# Mutating a nanobody against a Cycloclasticus UPF0033 protein

The target was a UPF0033 domain-containing protein from Cycloclasticus.

Target sequence: MKYDITLDAKGLNCPLPLLRLKQQLQKSSPGDIIKMLATDPASHLDVGVFIDKSNHQMLRHERDDDIQCFYIKVAD

Starting nanobody, numbered sequentially along its chain: EVQLVESGGGLVQPGRSLTLSCAASGFTVDEYRMGWYRQAPGKQRELVAAILGGLTAYADSVKGRFTISRDNAKNSIYLQMNSLRPEDTALYYCAALYLDSVGMYWGQGTQVTVSS

Computed backbone of the complex, before any changes:
């Protein structure tokens, strides 16, 4: 899947992956697609619920063993 | 004014069960992403289990053995720990994460020791 930005949050423990995502979203342009990688077991809860309550869009969520990949489209 | 008070820790033999409790005050547990963390001597604190709404997450090392639950009426969360192993020995912490501000609140911890 095409994407514009890689946010590598592997090895970071809660709440750092969510904090890094919020920081990236604030400096990203509308329409950018962020590929976020995380290994914290709660990432699908934290990232998933945060994006669901936001204007941003979860385009894809994939998991390979303990690595989760989120593709997030930045809202206007 | 935000407080998290853990209880239920103790010394148990391998294969046995324990239930940890965390009573919250100053907020309601259904408003926060609640979690249990643990820290063994010489190791980093790690997530054990988390709950938010109807969703749960577990560390791979405890899947199938531990269950997190929430009781909104008692404003509490629980951790049911079955089939305990010596490697589960740690100080267990209750934590609350508010997703909007990324704020974390921690309890003081309760010790779980699994030994023969």
């Amino acid at each position: 899947m095409k994407y514009d930005i890689t946010l590598d949050a592997k090895g970071l423990n809660c709440p750092l992956p969510l904090l890094r995502l919020k920081q990236q979203l604030q400096k990203s342009s509308p329409g950018d697609i962020i590929k976020m990688l995380a290994t914290d077991p709660a990432s699908h809860l934290d990232v998933g619920v945060f994006i669901d309550k936001s204007n941003h869009q979860m385009l894809r969520h994939e998991r390979d063993d303990d690595i989760q990949c989120f593709y997030i489209k930045v809202a206007d | 004014e935000v407080q998290l008070v853990e209880s239920g820790g103790g010394l148990v033999q391998p294969g046995r069960s324990l239930t940890l409790s965390c009573a919250a005050s100053g907020f309601t547990v259904d408003e926060y992403r609640m979690g249990w963390y643990r820290q063994a001597p010489g190791k980093q604190r790690e997530l054990v289990a988390a709950i938010l709404g109807g969703l749960t997450a577990y560390a791979d090392s405890v899947k199938g053995r531990f269950t997190i639950s929430r009781d909104n009426a008692k404003n509490s969360i629980y951790l049911q720990m079955n089939s305990l192993r010596p490697e589960d020995t740690a100080l267990y912490y209750c934590a609350a994460l508010y997703l909007d501000s990324v704020g974390m609140y921690w309890g003081q911890g309760t010790q779980v020791t699994v030994s023969s």

Every structure and binding effect described here was predicted by computation, not measured.

## The CDR loops and the target's helices

The first variant, R33→H, L52→Y and S101→D, ranked worse than the starting nanobody. In CDR1, R33 had formed a salt bridge with target D46, which H33 reduced to a hydrogen bond. In CDR2, Y52 kept the contact with target V49 and reached L45 and K53, while D101 in CDR3 found no lasting partner. Losing the charge pair may have outweighed tyrosine's new contacts.

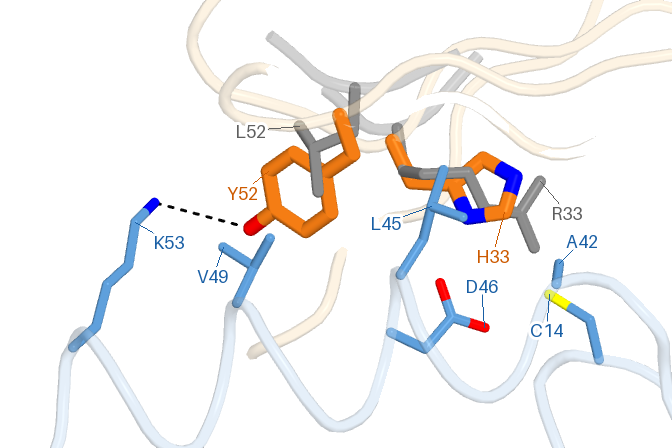
L52→Y and R33→H, with old side chains in gray, new ones in orange, and target residues including L45, D46, V49 and K53 in blue. In every panel, a dashed line is a polar contact in that particular model; the text counts only contacts that most of the models share.

Combining R33→K, A50→S, L52→Y and D100→L gave a large predicted loss. The mutations touched both the salt bridge to target D46 and the residue whose backbone bonded to target K22. The variant could not be placed reliably on the target, so the cause remained unclear.

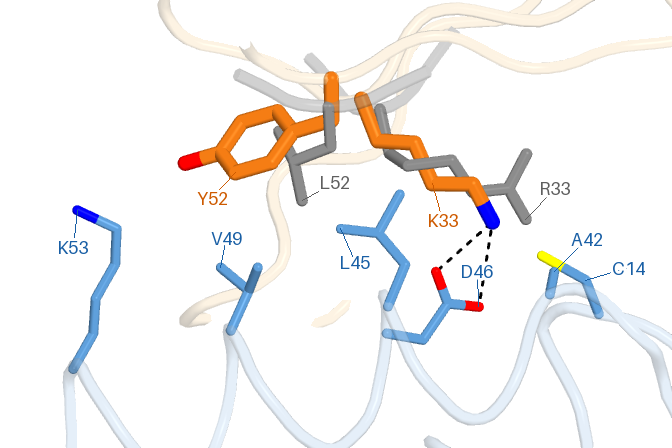
R33→K and L52→Y near target L45, D46, V49 and K53.

With L55→R, S101→I and V102→I, predicted affinity stayed about level. R55 lay against target L45 as leucine had, and I101 made no stable contact. The larger I102 traded target P15 for L19 and F50, and binder L97 gained C14 and D46. However, L99 left target L18 and D46, and D100 lost its bond to K22. These shifts seemed to cancel, and the starting nanobody remained the working design.

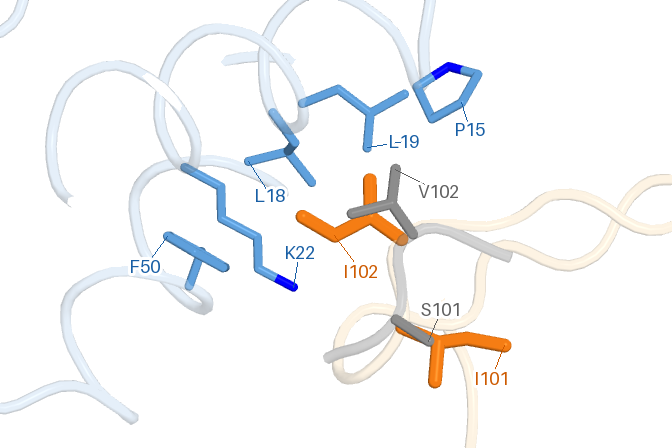
V102→I and S101→I with target P15, L18, L19, K22 and F50.

## CDR2 and the surface around target L45

A50→L, L52→M and T56→M made the modelled interaction much weaker. A50 and T56 had only grazed the surface around target L45, while L52 rested on V49. Larger side chains may have crowded this helix, but there was no dependable model of the complex to confirm it.

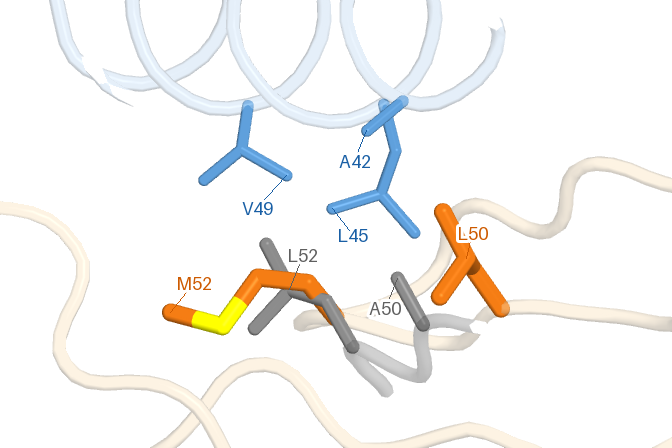
L52→M and A50→L beside target A42, L45 and V49.

The variant carrying R33→T, L52→R and L55→R was far inferior by the score, and its placement was uncertain. Threonine could not reproduce the salt bridge to target D46, and R52 put a charge where leucine had met the nonpolar target V49. Either was a likelier cause than R55, which had been tolerated earlier.

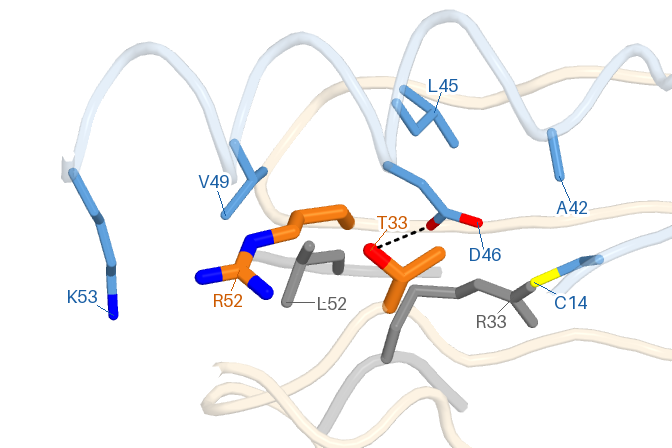
R33→T and L52→R near target L45, D46, V49 and K53.

## CDR3 and the patch around target L18 and F50

L55→R, L99→I, V102→I and G103→Q produced a predicted gain and became the working design. I99 exchanged target L18 for F50, and I102 covered target L18, L19, K22 and F50. R55 added a hydrogen bond to the backbone of target H44, D100 shifted from target K22 to K53, and Q103 had no regular partner. Since R55 and I102 had already appeared without net benefit, the paired isoleucines around the F50 ring were a plausible explanation, though Q103 could not be excluded.

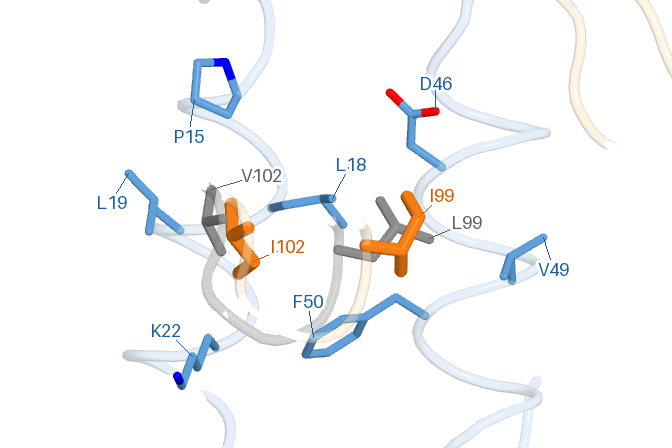
V102→I and L99→I among target L18, L19, K22, V49 and F50.

Predicted affinity decreased with R33→T, I99→L and I102→V. T33 held target D46 by a hydrogen bond in place of the salt bridge, and V102 no longer reached target F50. New contacts did not compensate, even though L99 gained target L18 and R55 paired with target D52. Which contacts were kept apparently mattered more than how many formed.

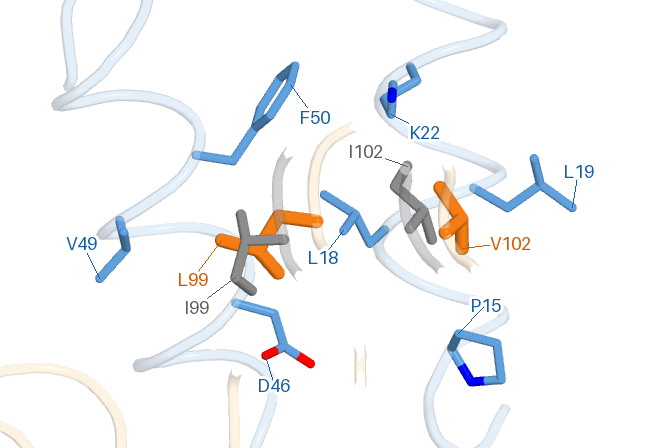
I99→L and I102→V with target P15, L18, K22, D46 and F50.

## Target D52 and the neighbouring nonpolar surfaces

Next, D30→S, G53→R and S101→I strengthened the modelled interaction, and all were carried forward. Where glycine had offered no side chain, binder R53 lay across target V49 and formed a salt bridge with D52, despite the nearby positive charge of target K53. Binder L52 also gained target L45, although R55 lost its hydrogen bond and I99 left D46. Neither S30 nor I101 engaged the target consistently, making R53 the likeliest contributor, though it was not tested alone.

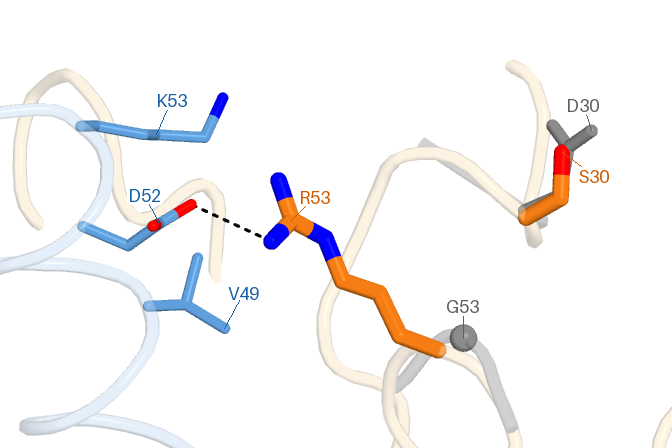
G53→R and D30→S, shown with target V49, D52 and K53.

R33→N, I99→L and I102→V ranked far worse than this new working design. No trustworthy binding geometry emerged. Short, neutral asparagine could not supply arginine's charge to target D46, and the two reversions may also have loosened the packing around target F50.

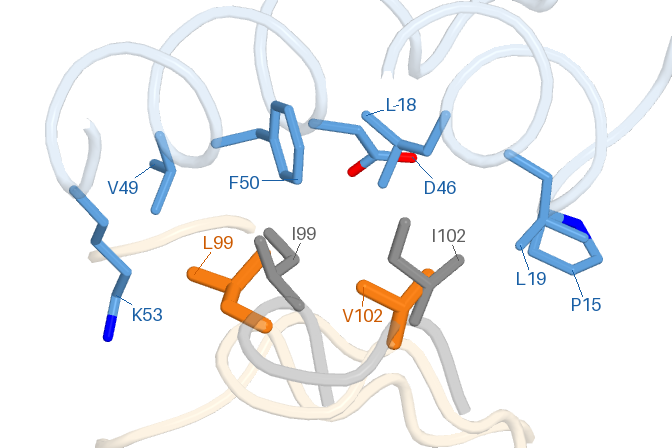
I102→V and I99→L, laid onto the working design's pose, near target L18, L19, V49 and F50.

A large predicted loss followed R53→W, A57→W and I102→M. W53 still covered target V49 but could not pair with the negative charge of D52. W57 met target P41 instead of L45, and M102 retained most of isoleucine's partners but missed target P15. The missing salt bridge and the bulk at position 57 were both reasonable suspects.

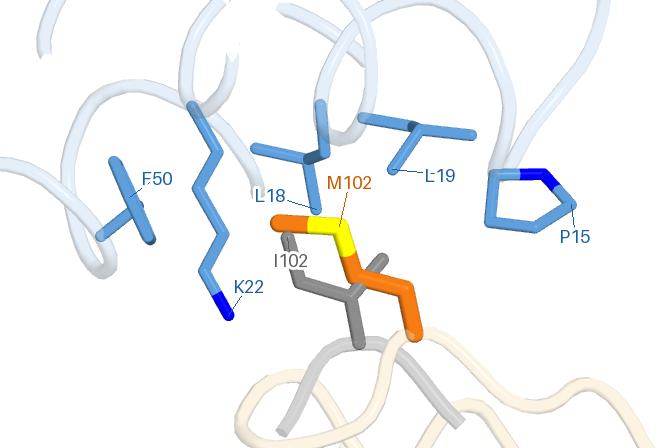
I102→M with target P15, L18, L19, K22 and F50.

After L52→E, R53→E, R55→V and I102→P, predicted affinity fell sharply, and the complex could not be modelled with confidence. Chemistry suggested several problems: E52 brought a charge to the nonpolar target L45 and V49, E53 could repel target D52, and proline could distort CDR3 while covering less surface.

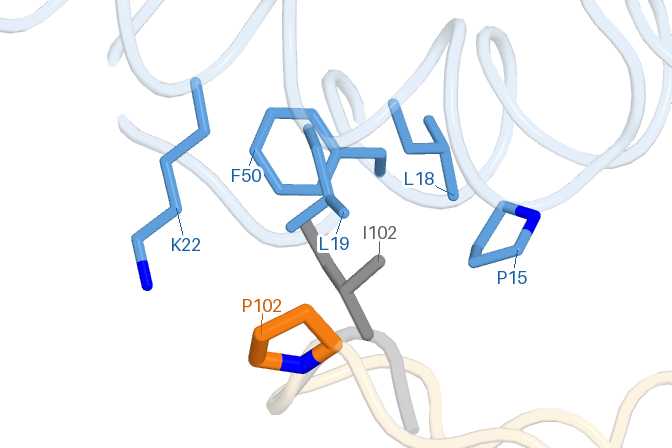
I102→P, superimposed on the working design's pose, with target P15, L18, L19, K22 and F50.

## Packing at target L45, V49 and L18

The variant with Y32→H, L52→I and Y98→F was superior by the score and took over as the working design. I52 touched target L45 and V49 just as leucine had, and neither H32 nor F98 made persistent contact. Elsewhere, binder I99 gained target L18. A subtle change in loop shape was possible, but the contacts did not reveal which mutation helped.

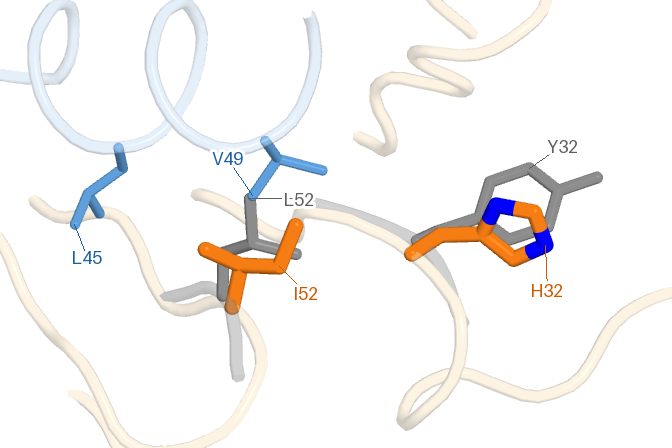
L52→I and Y32→H, shown with target L45 and V49.

The modelled interaction became much weaker with R53→K, R55→E, A57→G and M104→G. Although still positive, the binder's new lysine held neither target V49 nor D52. E55 and G57 only brushed target L45, and G104 gave up most of methionine's contact with target C14 and P15. Framework residues Y37 and R45 formed new hydrogen bonds to target D40 and N13, respectively, but these apparently could not replace what the loops had lost.

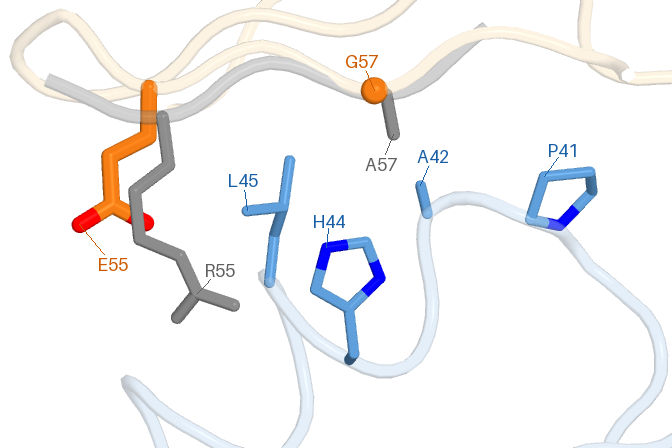
A57→G and R55→E beside target P41, A42, H44 and L45.

Restoring three starting residues through I52→L, I99→L and I102→V caused a large predicted loss. L52 kept the same partners, but L99 lost target L18 and F50 while gaining D46, and V102 lost P15, K22 and F50. Here R33 was untouched, so the reversions were costly in their own right. The contacts pointed to poorer CDR3 packing, suggesting that side-chain branching and size mattered even among similar hydrophobic residues.

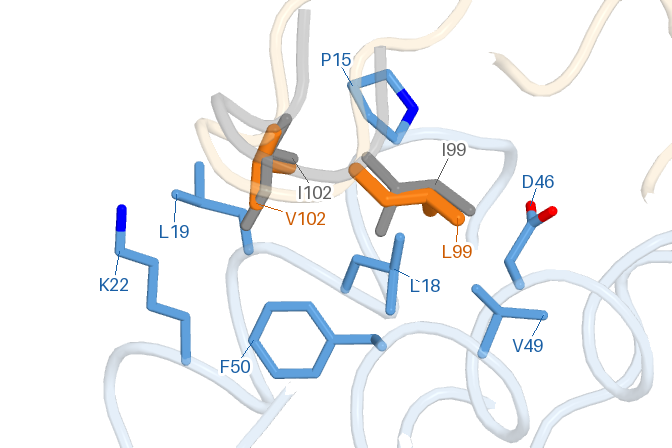
I102→V and I99→L among target P15, L18, L19, K22 and F50.

## CDR2 and the edge near target P41

A50→L, T56→V and A57→Y ranked worse than the working design. L50 made fuller contact with target A42 and L45, but V56 had no consistent partner and Y57 moved from target L45 to P41. Binder R53, although unchanged, lost both target V49 and its salt bridge to D52. The added bulk may have displaced CDR2.

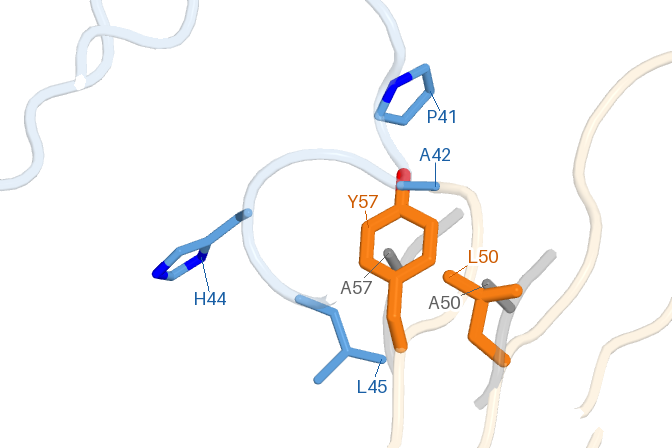
A57→Y and A50→L near target P41, A42, H44 and L45.

R55→L, A57→S and Y58→A left predicted affinity essentially unchanged and were not retained. L55 and S57 both maintained contact with target L45, and serine added a hydrogen bond to the backbone of target P41. Position 58 only skimmed P41 with either side chain. This edge seemed tolerant when L45 stayed covered and position 57 stayed small.

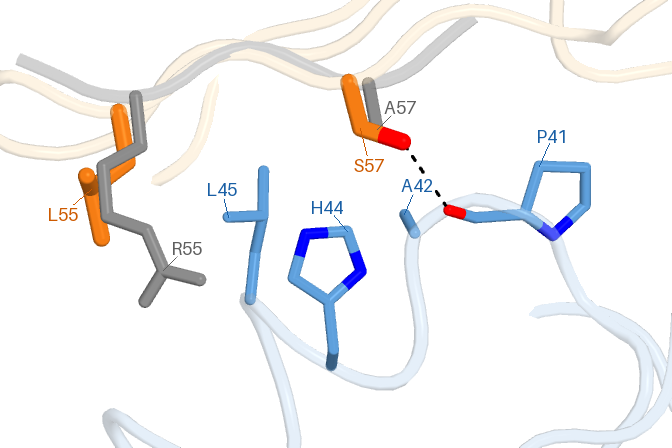
A57→S and R55→L with target P41, A42, H44 and L45.

## The whole interface

The best design overall ranked far better than the starting nanobody. It carried D30→S, Y32→H, L52→I, G53→R, L55→R, Y98→F, L99→I, S101→I, V102→I and G103→Q, and its interface was predicted with confidence.

Final sequence: EVQLVESGGGLVQPGRSLTLSCAASGFTVSEHRMGWYRQAPGKQRELVAAIIRGRTAYADSVKGRFTISRDNAKNSIYLQMNSLRPEDTALYYCAALFIDIIQMYWGQGTQVTVSS

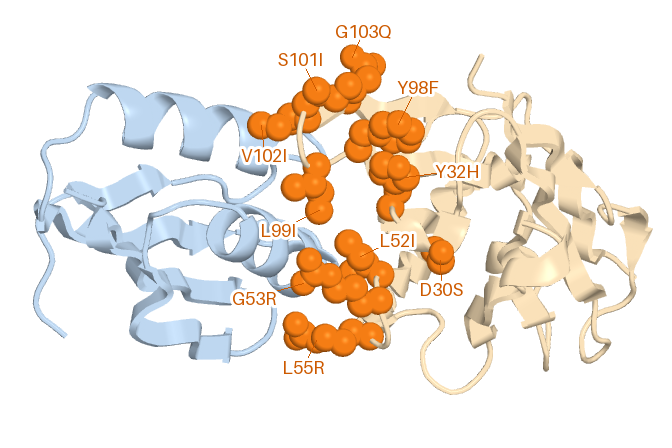
The final complex, with the target in pale blue, the binder in pale orange, and side chains that differ from the start as orange spheres.

The predictions favored closely fitted hydrophobic side chains supported by salt bridges. In CDR3, they preferred isoleucines at 99 and 102, which together covered target P15, L18, L19, K22, V49 and F50, with binder L97 and M104 resting near target C14. In CDR2, they favored a branched nonpolar residue at 52, arginine or leucine at 55, and alanine or serine at 57, all against target L45. Framework L47 covered target P41 and A42.

For charge pairing, the predictions favored arginine at 33 for target D46 and at 53 for target D52. Binder D60 and D100 added salt bridges to target R63 and K53, though their value was not tested separately.

Because mutations always came in groups, the features to avoid were inferences too. The predictions went against variants that replaced R33 or R53, put a charge at 52, added bulk at 50 or 57, stripped the side chain from 104, or returned the CDR3 isoleucines to leucine and valine.